Interviewer: The target is a NusA-like transcription termination signal-binding factor from the TACK group: MLRNTKLTADELALISLFESITGVGPVDCILDNDRVTFLIHEKDFPSLLRMAFTFSSAKKKSIGLVLEELSRIMKRKVDIVKFSDNIKRFIINFFSLAKSESVKIISRPDGYKYAIINVNPRRRGAVIGRGGYRAKQGRELTKRYFGLQTIYIR

The starting design is a 70-residue minibinder: DPLPYMLRVLIRLRAALARAKRKTKDPRSRRLYRRAAEAVDEVMDHAVRRLMRRHHRDSDDDRRRRRRRR

A model of the two together, with the target as the first chain:
């Protein structure tokens, strides 16, 4: 499946900078105003977490410490999404779904594929995101990498 | 290419200075570590700016190829 959108020069440069800092090559990068989101394959996440020991006197690994320091160095708010080759795991990671929340993938006979996610009503706003931006990102990424036509958030 | 390597070294040094500052109570040492960390931050900022400018030039040439392989 091919993306219909091109990476900007800024996004490509941020990918290169991220790799220079962390030694990890992102799968993808989305720059949205002052926020940059890196898709990191789950296989590389342990390497990224080890950077926390470099940034602090940490007795525990924390992605928050990594994000804080990356944001300081990159002069932008940095988010990281864990990418998985498994569509259900990707959706769980992307929306930070709780154990009580669920994902179901539906494949129709005509080839139309979509997901239904059932979320705690209190978290619905966070899953959708301000102005719906998080849900839109999720739909774009799942279409790009998994061929999903849409996601219904219930 | 020295910039990515230099940046990684500076990050490690910055962390070491922060650790050293936390572990000592001597005011002279703490001030020295603070000043050194500030200087490291300046060099890191310089390196980041240079890397971003360089990557912008290179990224225009490779942009299309990278997108198509995804």
């Amino acid at each position: 499946m091919l993306r219909n959108t091109k990476l900007t020069a800024d996004e490509l440069a941020l990918i290169s900078l991220f790799e220079s800092i962390t030694g990890v090559g992102p799968v993808d990068c989305i720059l949205d105003n002052d926020r940059v989101t890196f898709l990191i394959h789950e296989k590389d996440f342990p390497s990224l977490l080890r950077m926390a020991f470099t940034f602090s006197s940490a007795k525990k690994k924390s992605i928050g410490l990594v994000l804080e320091e990356l944001s300081r160095i990159m002069k932008r708010k940095v988010d990281i999404v864990k990418f998985s080759d498994n569509i259900k795991r990707f959706i769980i990671n992307f929306f930070s779904l709780a154990k009580s929340e669920s994902v179901k993938i539906i494949s129709r006979p005509d080839g139309y594929k979509y997901a239904i996610i059932n979320v705690n009503p209190r978290r619905r706003g966070a899953v959708i995101g301000r102005g719906g931006y998080r849900a839109k990102q999720g739909r774009e990424l799942t279409k790009r990498y998994f061929g999903l036509q849409t996601i219904y958030i219930r | 290419d020295p910039l990515p390597y230099m940046l990684r070294v500076l990050i490690r040094l910055r962390a070491a200075l922060a650790r050293a500052k936390r572990k000592t109570k001597d005011p002279r040492s703490r001030r020295l570590y603070r000043r050194a960390a500030e200087a490291v931050d300046e060099v890191m900022d310089h390196a980041v700016r240079r890397l971003m400018r360089r990557h912008h030039r290179d990224s225009d040439d490779d942009r299309r190829r990278r997108r198509r392989r995804r």

How does it sit?

Designer: Binder helix 1 lays L7 and I11 against target I21, with I11 also reaching F55 and I73. Helix 2 covers target A13, L14 and L17, while its D41 and D45 form salt bridges with target R72 and K75. Every structure and outcome here is computed, with no affinity measured.

Interviewer: What does R14Q+D41V do?

Designer: It is a poorer predicted binder, so the parent stays. Binder Q14 replaces a like-charge encounter with target R72 by a hydrogen bond, but V41 gives up the salt bridge to that arginine. The loss may outweigh the relief.

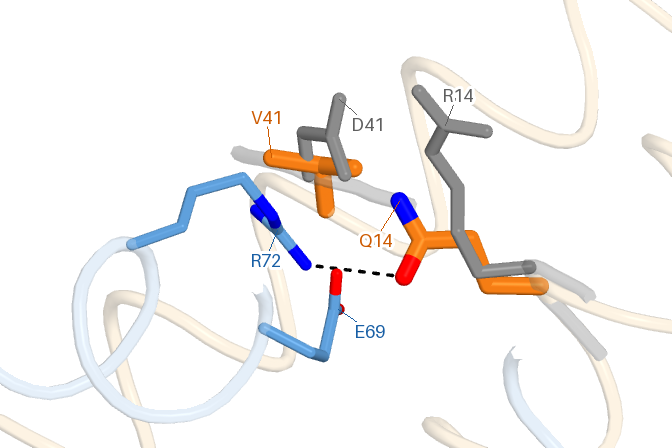
R14Q+D41V near target E69 and R72, with old side chains gray, new ones orange and target residues blue. Each close-up shows one of several predicted models, with close polar atoms joined by dashes; the text follows the consensus of the predictions, so the two can differ.

Interviewer: And M52F+R70I?

Designer: It performs about the same in silico and is not kept. In helix 2, F52 retains methionine's contacts with target A13 and L14 but loses L17. Binder position 70, at the tail, has no lasting contact either way.

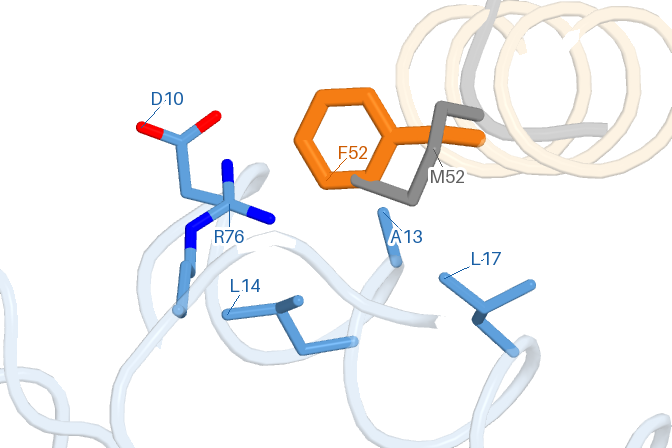
M52F beside target A13, L14 and L17.

Interviewer: What about L7A+R67M?

Designer: Predicted binding is level, so the parent stands. The pose shifts, and the smaller A7 still meets target I21, plus S20, though binder R8 loses its hydrogen bond to the S20 backbone. In helix 3, neither R67 nor M67 engages the target.

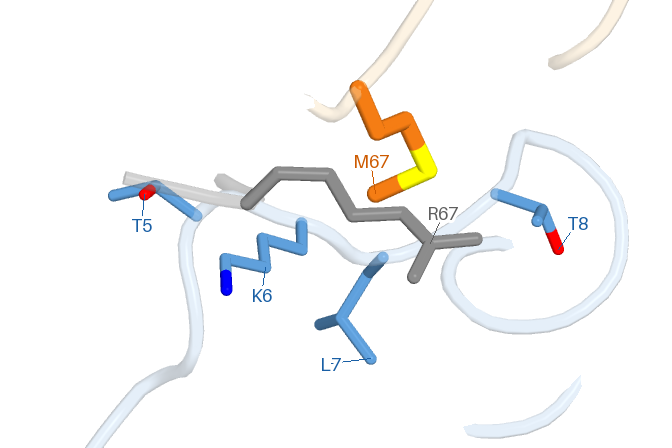
R67M near target T5, K6 and L7, with the parent overlaid.

Interviewer: How does R68E+R70Q fare?

Designer: It neither gains nor loses in silico, and is set aside. Neither tail position holds the target before or after, which may be why removing positive charge matters little.

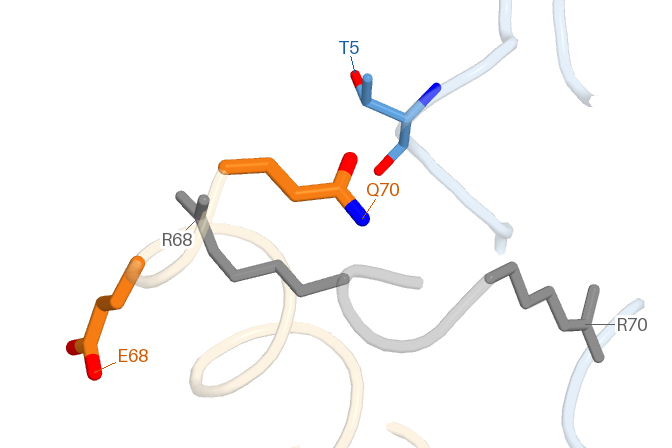
R68E+R70Q with target T5, the parent overlaid.

Interviewer: And R67M+R70N?

Designer: Again the prediction is unchanged, as is the parent. Old and new side chains alike lack stable contact with the target.

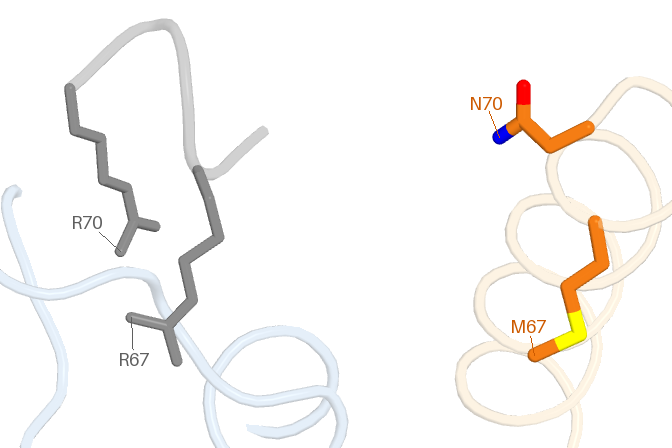
R67M+R70N with the parent overlaid and no target residue near enough to draw.

Interviewer: What happens with R8Y+V48I?

Designer: The mutant underperforms in silico and is dropped. In the parent, R8 in helix 1 hydrogen-bonds to the target S20 backbone, and V48 in helix 2 rests on target L17. The mutant cannot be placed reliably, so its contacts offer no explanation.

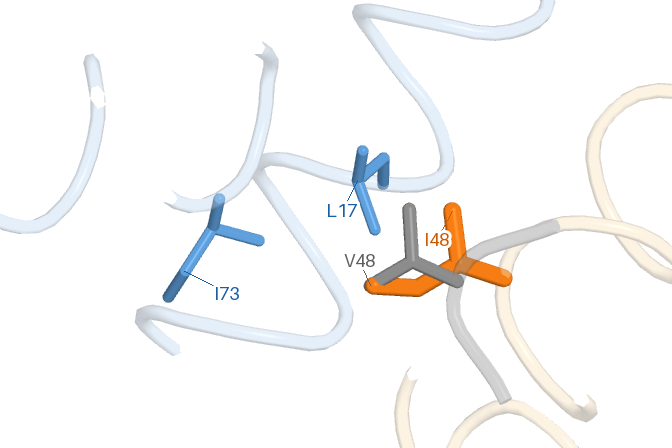
V48I beside target L17 and I73.

Interviewer: What about H55A+S59P+R67L?

Designer: This is a better predicted binder and becomes the parent. The pose shifts: binder A55 keeps target A13 but releases S16, P59 leaves target L12, and L67 newly leans on target K6. Leucine may suit the aliphatic stem of that lysine, though no mutation can be credited alone.

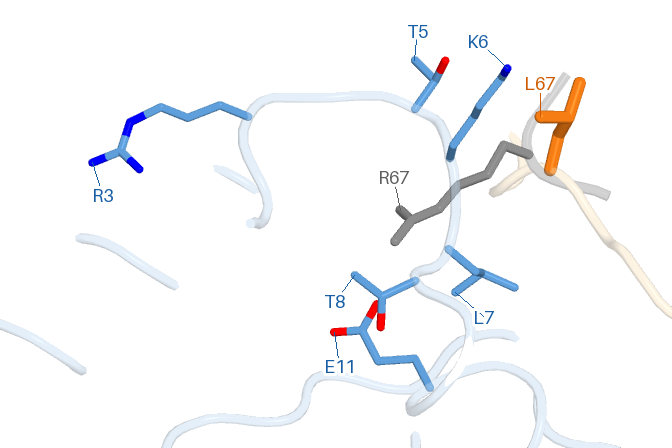
R67L near target T5, K6 and L7.

Interviewer: And V48A+L67R?

Designer: It underperforms the new parent in silico and is discarded. Binder A48 still touches target L17, while the restored R67 moves from target K6 to D28 in a shifted pose. Losing the leucine contact is a plausible cause.

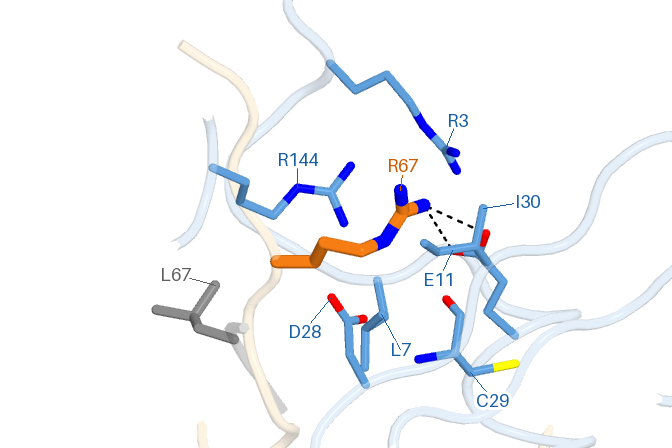
L67R near target E11, D28 and R144, with the parent overlaid.

Interviewer: How about A15L+R64V?

Designer: The result is a poorer predicted binder, and the parent stays. In helix 1, L15 meets target F55 as alanine does, and in helix 3, V64 settles on target L12, which arginine only grazes. The pose moves and adds contacts, which leaves the decline unexplained.

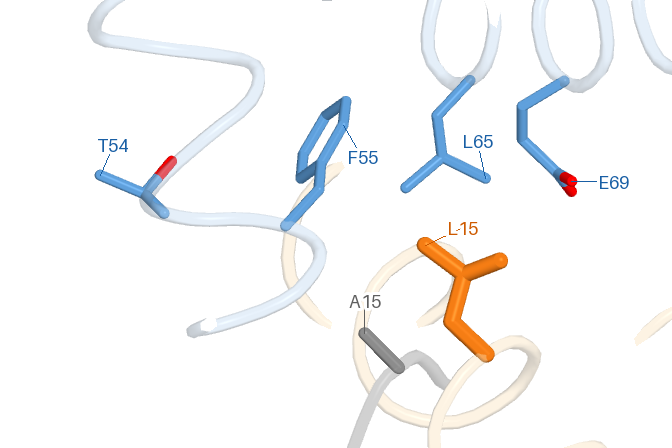
A15L beside target T54, F55 and E69.

Interviewer: What does M44I+H56R do?

Designer: It outperforms the parent in silico and replaces it. Binder I44 loses methionine's contact with target I73. At the end of helix 2, R56 turns histidine's hydrogen bond with target D10 into a salt bridge. That charge pairing is the likelier source of the gain.

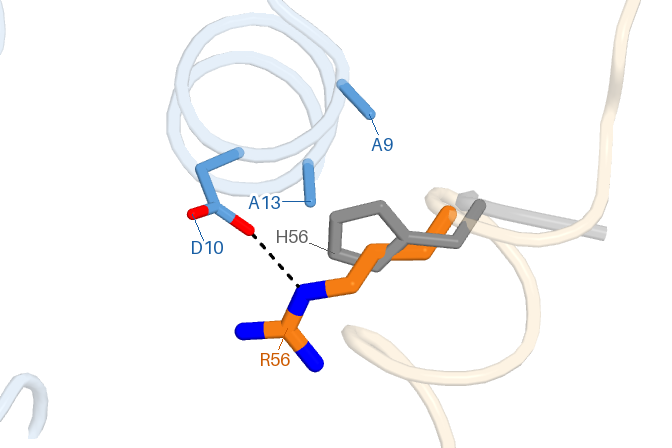
H56R with target A9, D10 and A13.

Interviewer: And R8Y+V48K?

Designer: It is a far poorer predicted binder and is not kept. No trustworthy placement emerges. Tyrosine replaces the binder arginine that engages target S20 and I21, and lysine brings a charge to where valine meets the hydrophobic target L17. Either could hurt.

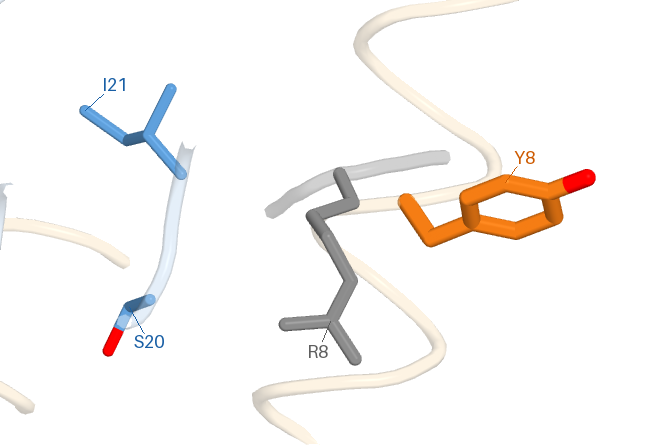
R8Y near target S20 and I21, laid onto the parent's pose.

Interviewer: What about V48A+L51I?

Designer: This pair makes a better predicted binder and is carried forward. Binder A48 holds target L17, while I51 fits against target S16, L17 and S20, where leucine only brushes the surface. Binder I44 also reaches target I73. A small residue at 48 may let the helix seat its branched neighbors.

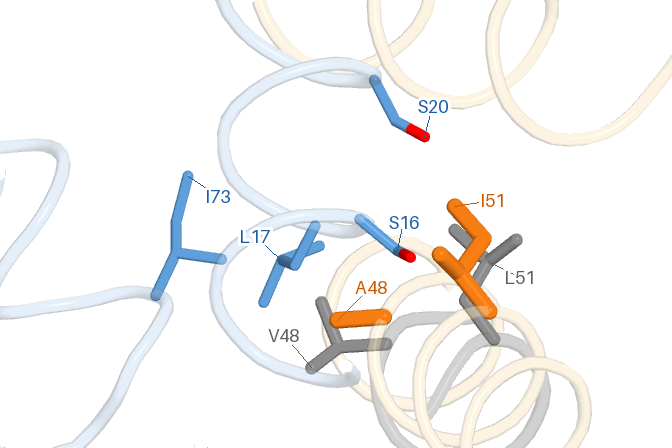
V48A+L51I against target S16, L17, S20 and I73.

Interviewer: How does A15R+R65E fare?

Designer: It ties with the parent in silico, so nothing changes. Unlike the loosely touching alanine, binder R15 hydrogen-bonds to the target F55 backbone and pairs with target E69. However, binder R22 loses its bond to the target S57 backbone, perhaps cancelling the benefit. Position 65 stays peripheral.

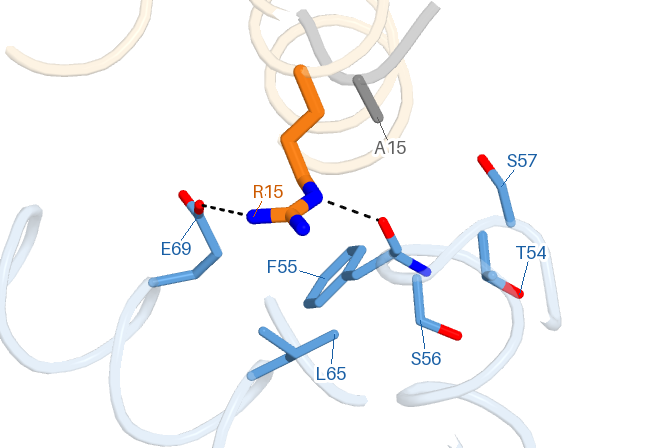
A15R near target F55, S57 and E69.

Interviewer: And A15L+A48S?

Designer: Predicted binding is about equal, and the parent remains. Binder L15 contacts target F55 and E69, and S48 keeps target L17, but binder R22 again lets go of target S57. Extra bulk at 15 seems to buy little.

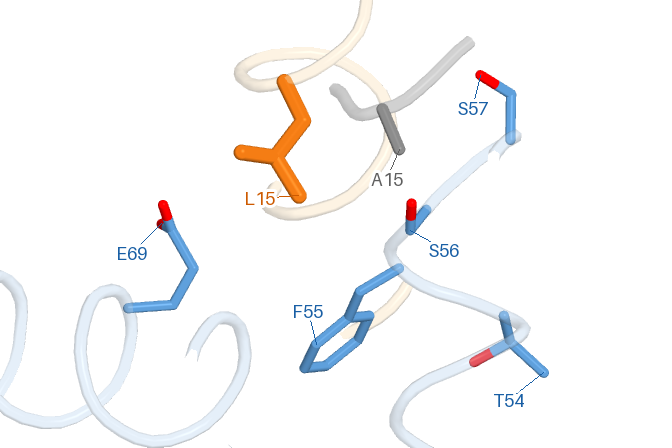
A15L near target F55, S57 and E69.

Interviewer: What happens with D62T+R66L?

Designer: The mutant outperforms in silico and becomes the parent. Binder T62 skims target L12 and S16, which aspartate does not reach, and L66 nestles against target L2 and I15, replacing arginine's glancing contacts. In the shifted pose, binder R63 bonds to the target L7 backbone. Uncharged residues probably suit this hydrophobic patch beneath helix 3.

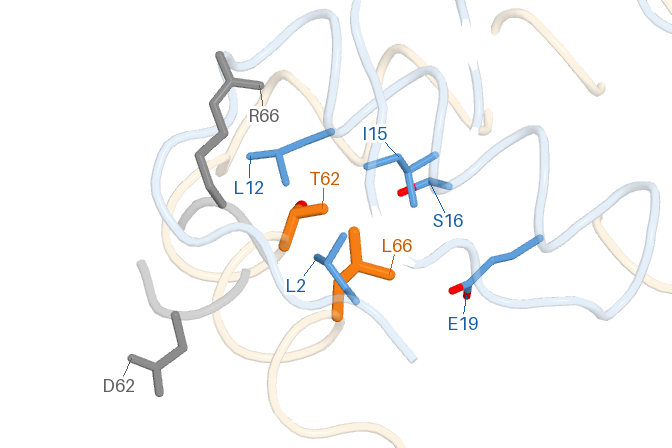
D62T+R66L near target L2, L12, I15 and S16, with the parent overlaid.

Interviewer: What about D45Y+I51Q?

Designer: It is a poorer predicted binder, so the parent holds. Binder Y45 merely rests against target K75, giving up the salt bridge. Q51 adds hydrogen bonds to target S16 and S20, but these may not repay the loss of that charge pair and of a hydrophobic side chain beside target L17.

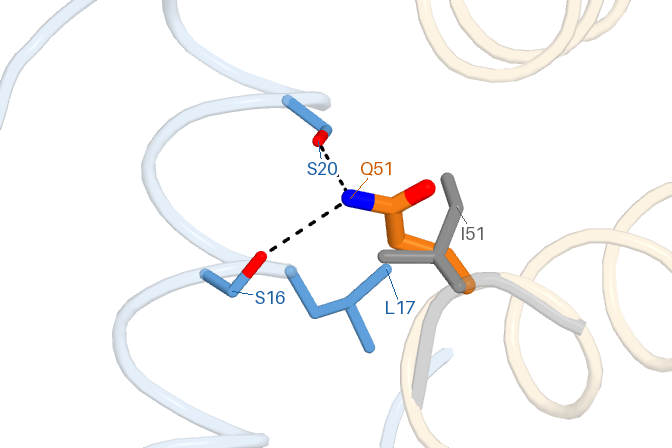
I51Q beside target S16, L17 and S20.

Interviewer: And R8I+I11K+R22L?

Designer: It underperforms by a wide margin in silico and is dropped. Binder I8 and L22 lose arginine's hydrogen bonds to the backbones of target S20 and S57. K11 bonds to the target I21 backbone, but loses target I73 and puts a charge beside I21 and F55, which is probably costly.

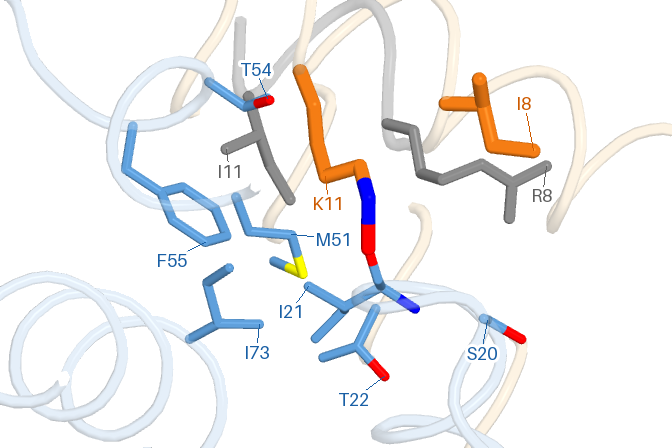
R8I+I11K near target S20, I21, F55 and I73.

Interviewer: Which design comes out best?

Designer: The one carrying M44I+V48A+L51I+H55A+H56R+S59P+D62T+R66L+R67L, a far better predicted binder than the start, with a confidently modelled interface: DPLPYMLRVLIRLRAALARAKRKTKDPRSRRLYRRAAEAVDEVIDHAARRIMRRARRDPDDTRRRLLRRR

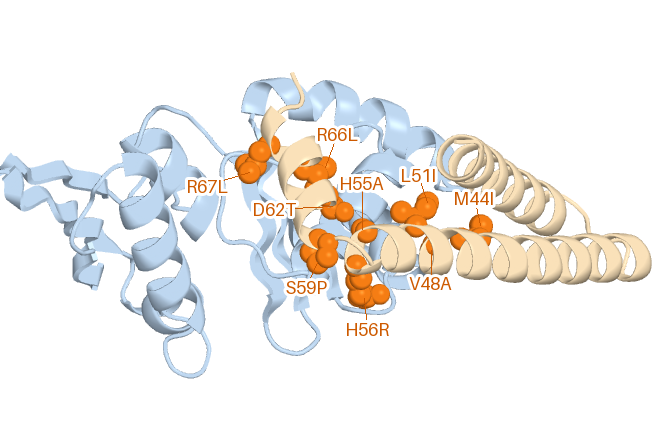
The final complex, with the target pale blue, the binder pale orange and side chains differing from the start as orange spheres.

Interviewer: What does this target want from a binder?

Designer: The predictions favor a hydrophobic center with polar anchors around it, though mutations come in groups, so individual roles are inferred. Binder I11 covers target I21, F55 and I73, while a small residue at 48, with I51 and M52, covers target L17. In helix 3, leucines at 66 and 67 reach target L2, with I15 and T5 alongside.

Around that center, they favor acidic binder residues at 41 and 45 for target R72 and K75, arginine at 56 for target D10, and arginines at 8 and 22 for the backbones of target S20 and S57.

They disfavor charges at binder 11 or 48 and trading salt bridges for neutral contacts. Enlarging binder residue 15 or changing tail positions 68 and 70 brings no predicted gain.